The starting design is an antibody Fv that sits across a set of helices, strands and loops on its target, an ester cyclase.

Target sequence: MSTDENKLLVRDFVGRVINDRDLDAAHTYVAEDVVEQVPFPGQGPGLSGLKDVLRGLFVAFPDMHWTIDEQMAEADKVLTRFTWTGTHDGEFFGVPASGRTVSVWGMVIDRIEHGRIKDTRILMDALGLMRQVGA

Starting design: VH: QVQLVQSGAEVKKPGASVKVSCKAFGYKFKGYYIHWVRQAPGQGLEWVGWIIPFSGGANYAQKFQGRVTMTRDTSISTAYMELSRLRSDDTAVYYCARSEDPQPRFDIWGQGTMVTVSS VL: DIQMTQSPSSVSASVGDRVTIACRASESIYNRLNWYQQRPGKAPQLLIYAASNLQSGVPSRFSGSGSGTDFTLTINSLQPEDFATYYCQQHLRLPLTFGGGTKLEIK

Predicted structure:
Amino acid sequence: MSTDENKLLVRDFVGRVINDRDLDAAHTYVAEDVVEQVPFPGQGPGLSGLKDVLRGLFVAFPDMHWTIDEQMAEADKVLTRFTWTGTHDGEFFGVPASGRTVSVWGMVIDRIEHGRIKDTRILMDALGLMRQVGA
Amino acid sequence: QVQLVQSGAEVKKPGASVKVSCKAFGYKFKGYYIHWVRQAPGQGLEWVGWIIPFSGGANYAQKFQGRVTMTRDTSISTAYMELSRLRSDDTAVYYCARSEDPQPRFDIWGQGTMVTVSS
Amino acid sequence: DIQMTQSPSSVSASVGDRVTIACRASESIYNRLNWYQQRPGKAPQLLIYAASNLQSGVPSRFSGSGSGTDFTLTINSLQPEDFATYYCQQHLRLPLTFGGGTKLEIK
């Protein structure tokens, strides 16, 4: 796939799987044995681990929405800078729902193999997130 | 100019099928989702489903599952909606509309296609 | 499915009036609400997105407010071209659903 097509794959993953909460479609975009280089605390391996993390985020932030601010691509990799917003309406890492709105930015690099995300590494403003939900 | 141009009006008998086209102009077709929304005469708006032009993946409202198929031809920047086993209560204007994922707001609409189902 | 209820179903008003249209969701949709205007025989046009953001090219006399379950579209100083039907639409979850519409008529 071209670099432009790799960007669209990642954008559609964000739109369909994250923003529309269609976890059953995740296998279309993500390899079963995907490697997360920077897992959330307690994240299990592969696609099932990724889906578990997303389920937890959907419970904690029922209106969670990811905006892609920019993308760059080279060879088999896509960098995506994003901002996600949400309302803290469920338990999140032991913090009870606060009702506060959050805005968290970050970056992810995805490596595309055989038309699917095979390797990913994410960095987001986790300190800022924790301050916003319970500081 | 950014626009969506739909195929012309159709008159069909109950039990037939109809296929409505929606051609995109002035923007990157693969970069936006295409939704289909219908409006029966004198009634409100009803979402039918959406298609992702890049992948061809589609999602349909449960009411239409099994009767609607959404497709596209990216070489001509055109989306299609086919509705089968037509009934008189499928008589409506069918609109295509685009949305920029991840915010499903419909910023550009086609002009609408009247589909009349009568015996 | 998330049900959207608009009120009133119709309203009569004069040019220059201030008009308020209500939309209620059957459950919290946070700020995931759009407003559309539809003139007779025309396709709908987007006015407001994310409850309160004015779409590019829409006159500033239109404004949106609300969150959770209760939302309001306000038209300040009604103009002749504003006589139309208005729809709210939620986009928190599929299927996307619209309110029943509010027809704004000239008095």

Every structure and binding outcome here is predicted by computation, and none is measured. Binder residues are marked HC (heavy chain) or LC (light chain), and numbering runs sequentially along each chain rather than by an antibody convention.

The heavy chain covers the target's N-terminal helical region. HC Phe54 lies against target Met1, Glu5, Leu8 and Leu9, and HC Lys30 also meets Leu8. HC Gly31 makes a backbone hydrogen bond to target Arg11, while HC Trp50 and Ile52 rest on target Arg16. In CDR-H3, HC Pro102 and Gln103 reach target His65. The light chain gathers LC Tyr30, Arg32 and Leu92 around the target loop that carries Asp63. Each step modifies the incumbent, meaning the best design so far.

## Step 1: HC Gly31Glu

Computed against the starting design, HC Gly31Glu is strongly positive for binding. The glycine, in CDR-H1, offers target Arg11 only a backbone hydrogen bond. Glutamate keeps that bond and lays its side chain against the arginine. A long polar group plausibly complements this charged helix residue in a way that glycine cannot. The variant becomes the incumbent.

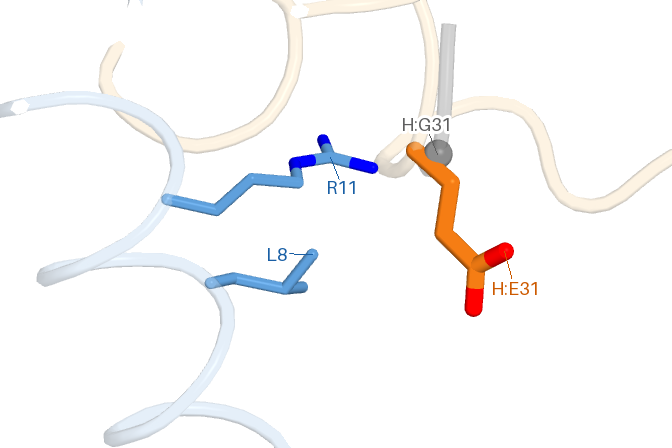
HC Gly31Glu beside target Leu8 and Arg11, with the old residue in gray, the new side chain in orange and target residues in blue. Throughout, dashed lines are the polar contacts of just the one model drawn; some don't hold up in repeat predictions, and the text doesn't count them.

## Step 2: HC Phe54Lys/Gly57Gln and LC Arg32Lys

The predicted affinity of HC Phe54Lys/Gly57Gln with LC Arg32Lys is far lower than the incumbent's. Before the replacements, HC Phe54 covers the target's N-terminal patch, HC Gly57 grazes target Arg16, and LC Arg32 hydrogen-bonds to the backbone of target Asp63. Afterwards the antibody cannot be placed reliably. Putting a charge against leucines and removing a guanidinium donor could both be costly, but this step does not apportion the loss. The incumbent stays.

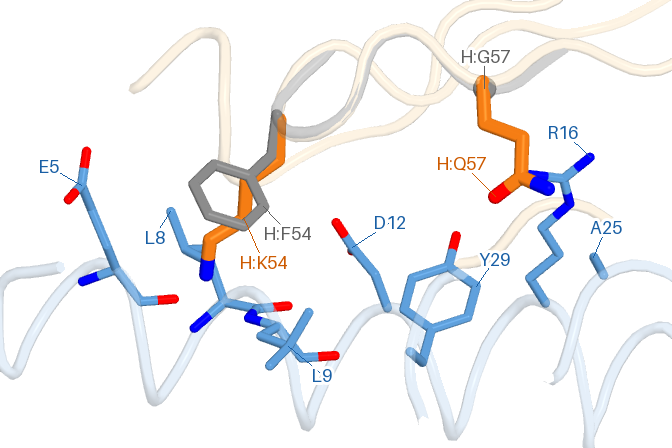
HC Phe54Lys/Gly57Gln laid onto the earlier design's pose, near target Glu5, Leu8, Leu9 and Arg16.

## Step 3: HC Glu31Gln

Under HC Glu31Gln, interaction with the target is expected to be essentially unaffected. Glutamine retains the backbone hydrogen bond to target Arg11 but gives up the packing against it. Elsewhere, a close approach of like charges between HC Asp101 and target Asp12 disappears, which may offer some compensation. Since a neutral amide does about as well as the acid, negative charge seems unnecessary here. The incumbent keeps its glutamate.

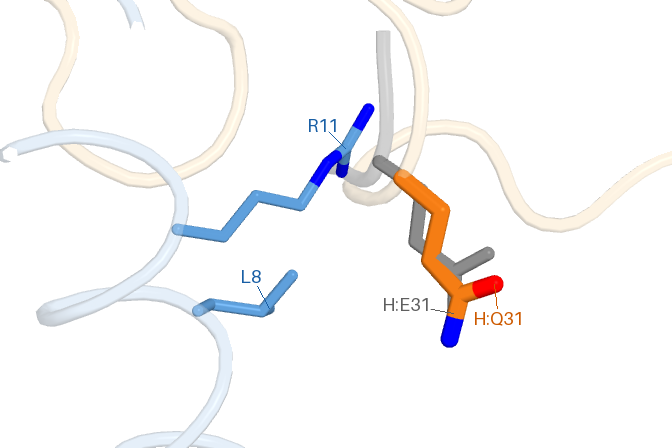
HC Glu31Gln with target Leu8 and Arg11.

## Step 4: HC Gly57Tyr

Against the target, HC Gly57Tyr is predicted to perform on par with the incumbent. Where the CDR-H2 glycine only brushes target Arg16, tyrosine rests against it, a common pairing of an aromatic ring with arginine. LC Leu94 also gains contact with target Asp20, and HC Asp101 no longer lies close to target Asp12. These changes look helpful, so the contacts do not explain the flat result. The replacement is not kept.

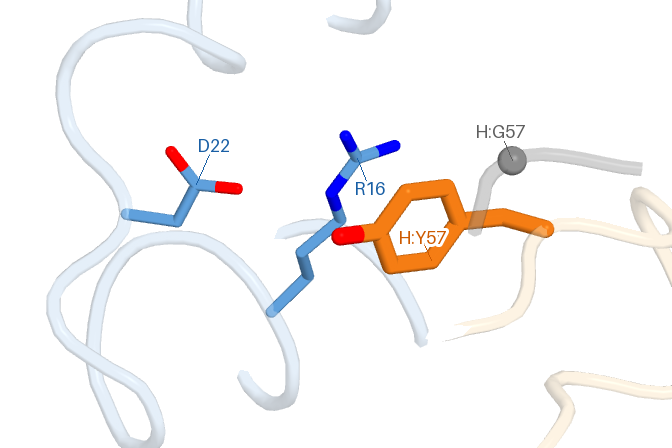
HC Gly57Tyr with target Arg16 and Asp22.

## Step 5: HC Phe54His

In the HC Phe54His variant, the modelled interaction is greatly weakened. The CDR-H2 phenylalanine spans target Met1, Glu5, Leu8 and Leu9, whereas the histidine variant has no dependable binding geometry. Histidine is aromatic too, but smaller and more polar. This single replacement suggests that the largely nonpolar patch needs hydrophobic surface, and that a ring alone is insufficient. Phenylalanine stays.

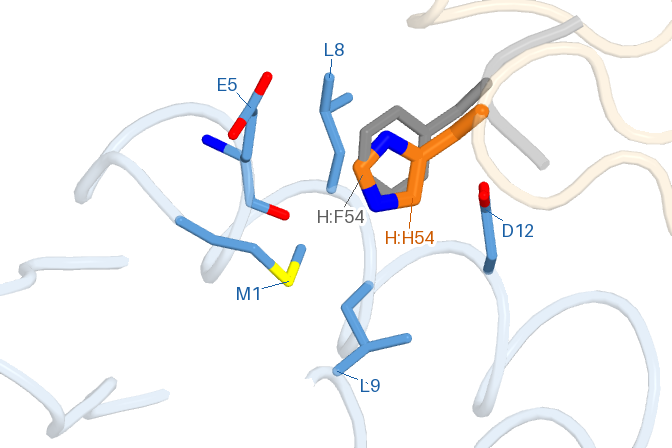
HC Phe54His with target Met1, Glu5, Leu8, Leu9 and Asp12.

## Step 6: HC Gly57Asp/Ala58Thr/Pro104Tyr

Computed against the incumbent, HC Gly57Asp/Ala58Thr/Pro104Tyr is positive for binding. HC Asp57 turns a glancing contact with target Arg16 into packing and a salt bridge. HC Thr58 only skims that arginine, as alanine does, and HC Tyr104 finds no steady partner where proline lightly touches target His65. A backbone hydrogen bond from HC Lys30 to target Arg11 is lost, as is the packing of HC Ile52 against target Arg16.

The salt bridge is the most visible explanation, but no variant isolates it, so the gain belongs to the set. All three replacements pass into the new incumbent.

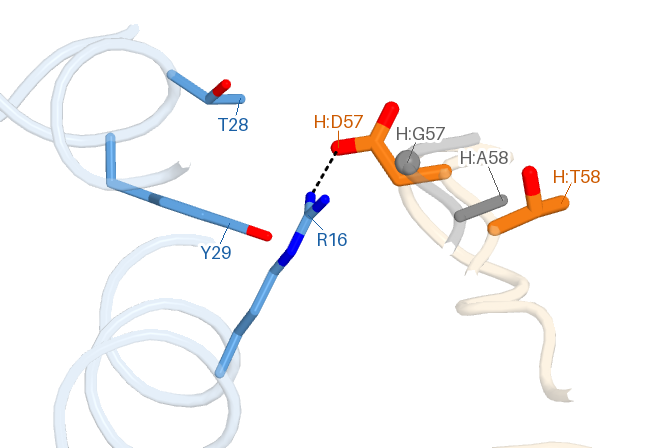
HC Gly57Asp/Ala58Thr with target Arg16, Thr28 and Tyr29.

## Step 7: HC Glu31Leu

By prediction, the HC Glu31Leu variant has lower affinity than the incumbent. The backbone hydrogen bond to target Arg11 goes, and leucine makes only marginal contact with target Leu8 and Arg11. A new backbone hydrogen bond between LC Leu92 and target Arg21 does not make up the difference. Taken with glycine and glutamine, the result suggests that this position prefers a side chain that is both long and polar. Glutamate is retained.

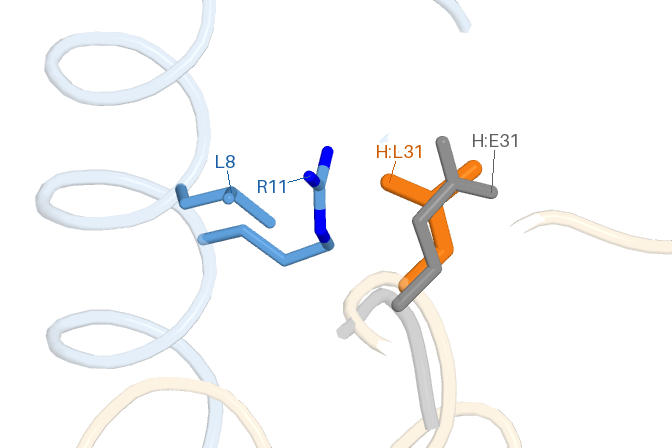
HC Glu31Leu with target Leu8 and Arg11.

## Step 8: HC Asp101Thr

Under HC Asp101Thr, binding is expected to be strongly disfavoured. The CDR-H3 aspartate only grazes target Gly15 and His65, and threonine is similarly peripheral beside target Arg11 and Gly15. HC Asp57 even gains a hydrogen bond to target Tyr29. These contacts do not account for so large a loss, although the aspartate may help to shape its loop. The incumbent stands.

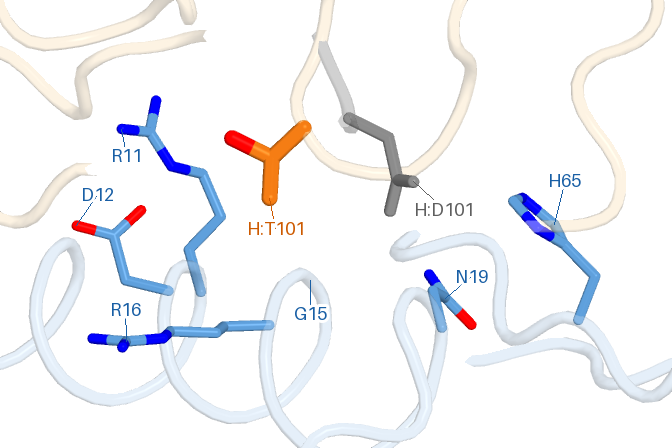
HC Asp101Thr among target Arg11, Asp12, Gly15, Arg16, Asn19 and His65.

## Step 9: LC Tyr30Lys

Against the target, LC Tyr30Lys is predicted to perform far worse than the incumbent. The CDR-L1 tyrosine lies across target Pro62, Asp63, Thr87 and Asp89 and hydrogen-bonds to Asp89. With lysine, no trustworthy pose emerges. A positive charge might seem suited to these aspartates, but the site appears to depend on a broad, rigid ring with a polar tip. Tyrosine remains.

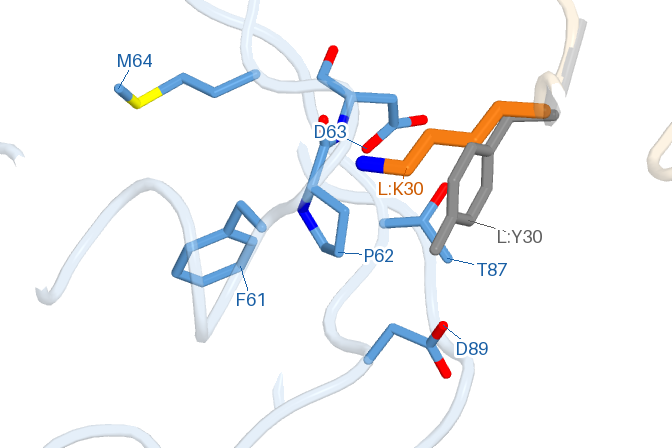
LC Tyr30Lys laid onto the earlier design's pose, near target Pro62, Asp63, Thr87 and Asp89.

## Step 10: HC Asp101Pro

In the HC Asp101Pro variant, the computed interaction is much weakened. Proline exchanges the aspartate's faint contacts with target Gly15 and His65 for packing against target Arg11. HC Lys30 leaves target Leu8 and forms a salt bridge with target Glu5, while HC Phe54 loses target Met1.

These distant changes hint that the heavy chain sits differently. As threonine also fares badly, the loss of aspartate is a likelier cause than proline's rigidity alone. The incumbent is unchanged.

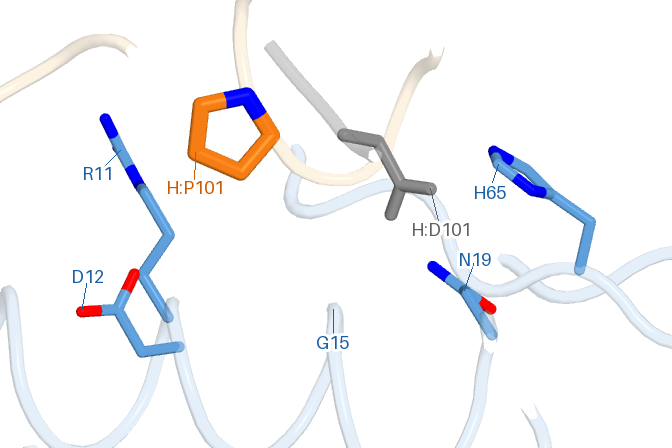
HC Asp101Pro with target Arg11, Asp12, Gly15, Asn19 and His65.

## Step 11: LC Arg32Tyr

Computed against the incumbent, LC Arg32Tyr is strongly negative for binding. The CDR-L1 arginine lies along target Asp63 and hydrogen-bonds to its backbone, while the tyrosine variant has no well-defined placement. A stiff, neutral ring presumably cannot reproduce the reach and donor geometry of arginine beside this acidic loop. The replacement is dropped.

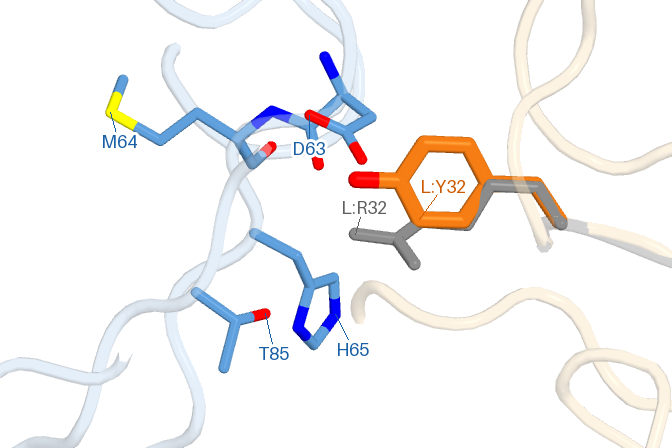
LC Arg32Tyr laid onto the earlier design's pose, near target Asp63, Met64, His65 and Thr85.

## Step 12: HC Tyr32Phe/Phe54Val and LC Leu92Asn

The modelled affinity of HC Tyr32Phe/Phe54Val with LC Leu92Asn is far below the incumbent's. In the incumbent, HC Tyr32 scarcely reaches target Arg11, HC Phe54 covers the N-terminal patch, and LC Leu92 in CDR-L3 leans on target Asp63. The variant's pose is too uncertain for contacts to be assigned. Valine may be too small for the patch, in keeping with the other losses of HC Phe54, but its companions could also contribute. None is carried forward.

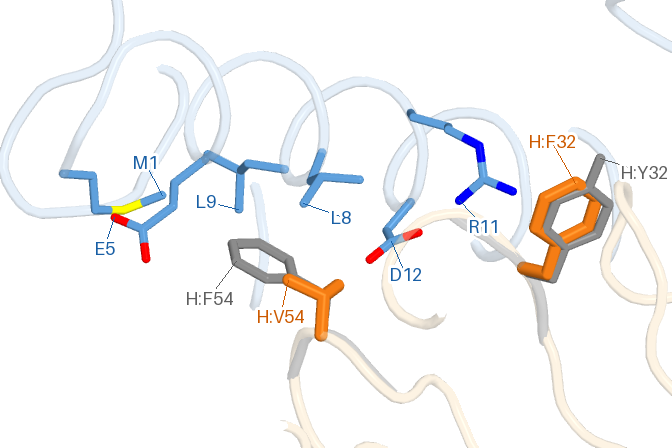
HC Tyr32Phe/Phe54Val laid onto the earlier design's pose, near target Met1, Glu5, Leu8, Leu9 and Arg11.

## Step 13: HC Gln103Leu

Under HC Gln103Leu, interaction with the target is predicted to be favoured. Although this glutamine engages target His65 in the starting design, it has no consistent partner in the incumbent. Leucine settles against target Asp20. The light chain also gains a hydrogen bond from LC Arg32 to target Thr85 and a backbone hydrogen bond between LC Leu92 and target Arg21. Leucine cannot pair with an aspartate's charge, so the benefit probably reflects shape and a small adjustment across the interface. The variant becomes the incumbent.

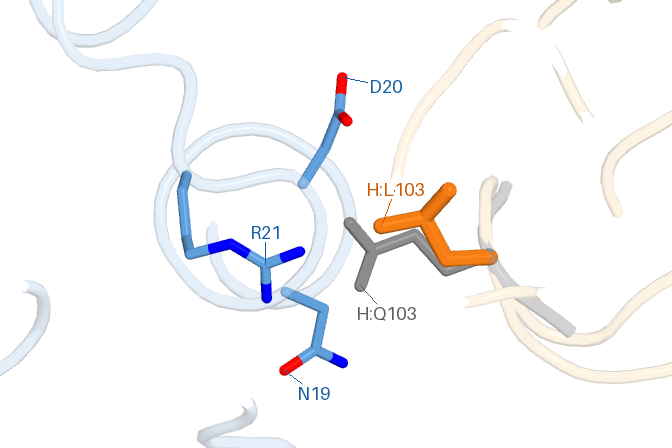
HC Gln103Leu with target Asn19, Asp20 and Arg21.

## Step 14: LC Arg32Thr

Against the target, LC Arg32Thr is expected to perform far worse than the incumbent. Arginine packs against target Asp63 and hydrogen-bonds to both its backbone and target Thr85. Threonine hardly reaches Asp63 and makes neither bond, and HC Phe54 also loses target Met1. Together with the tyrosine result, this suggests that a hydroxyl cannot stand in for the long, positively charged donor. Arginine stays.

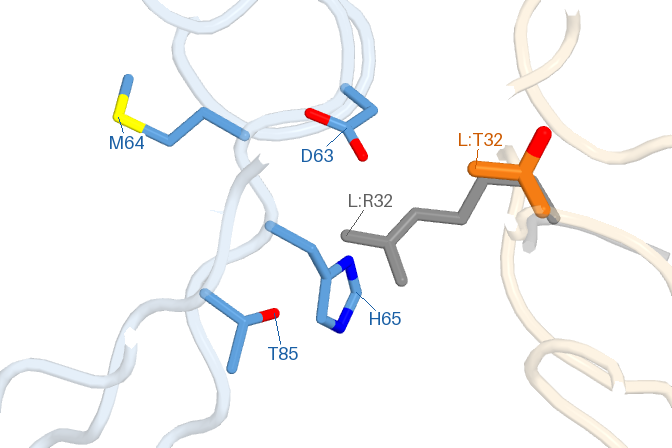
LC Arg32Thr with target Asp63, Met64, His65 and Thr85.

## What the target asks of a binder

The best design overall is the incumbent from step 13, which carries HC Gly31Glu/Gly57Asp/Ala58Thr/Gln103Leu/Pro104Tyr and an unchanged light chain. Its predicted binding is far better than that of the starting design, and its interface is modelled with confidence.

Final design: VH: QVQLVQSGAEVKKPGASVKVSCKAFGYKFKEYYIHWVRQAPGQGLEWVGWIIPFSGDTNYAQKFQGRVTMTRDTSISTAYMELSRLRSDDTAVYYCARSEDPLYRFDIWGQGTMVTVSS VL: DIQMTQSPSSVSASVGDRVTIACRASESIYNRLNWYQQRPGKAPQLLIYAASNLQSGVPSRFSGSGSGTDFTLTINSLQPEDFATYYCQQHLRLPLTFGGGTKLEIK

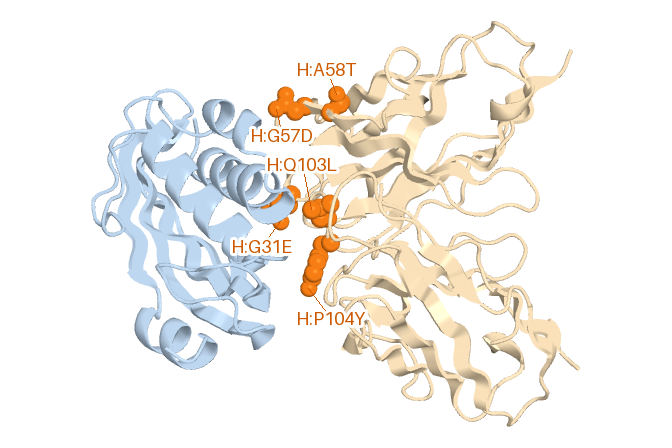
The whole final complex, with the target in pale blue, the binder in pale orange and the side chains that differ from the start as orange spheres.

The predictions favour an interface anchored by both chains. HC Phe54 supplies a hydrophobic ring for the patch around target Leu8. LC Tyr30 covers the surface from target Pro62 across to Asp89, and LC Arg32 links the backbone of target Asp63 to target Thr85. Aspartate is also strongly preferred over the alternatives tried at HC 101, where it hydrogen-bonds to target Asn19 in the final model.

Around these anchors, the predictions favour a long polar side chain, glutamate or glutamine, at HC 31, although that residue is not among the final model's main contacts. They also favour leucine at HC 103, against target Asp20. HC Asp57, Thr58 and Tyr104 are supported as a group: in the final model the aspartate pairs with target Arg16 and the tyrosine rests on target His65.

They weigh against smaller or more polar residues at HC 54, leucine or glycine at HC 31, threonine or proline at HC 101, lysine at LC 30, and tyrosine or threonine at LC 32. On this surface, neither an added contact nor a seemingly complementary charge is enough by itself to improve predicted binding.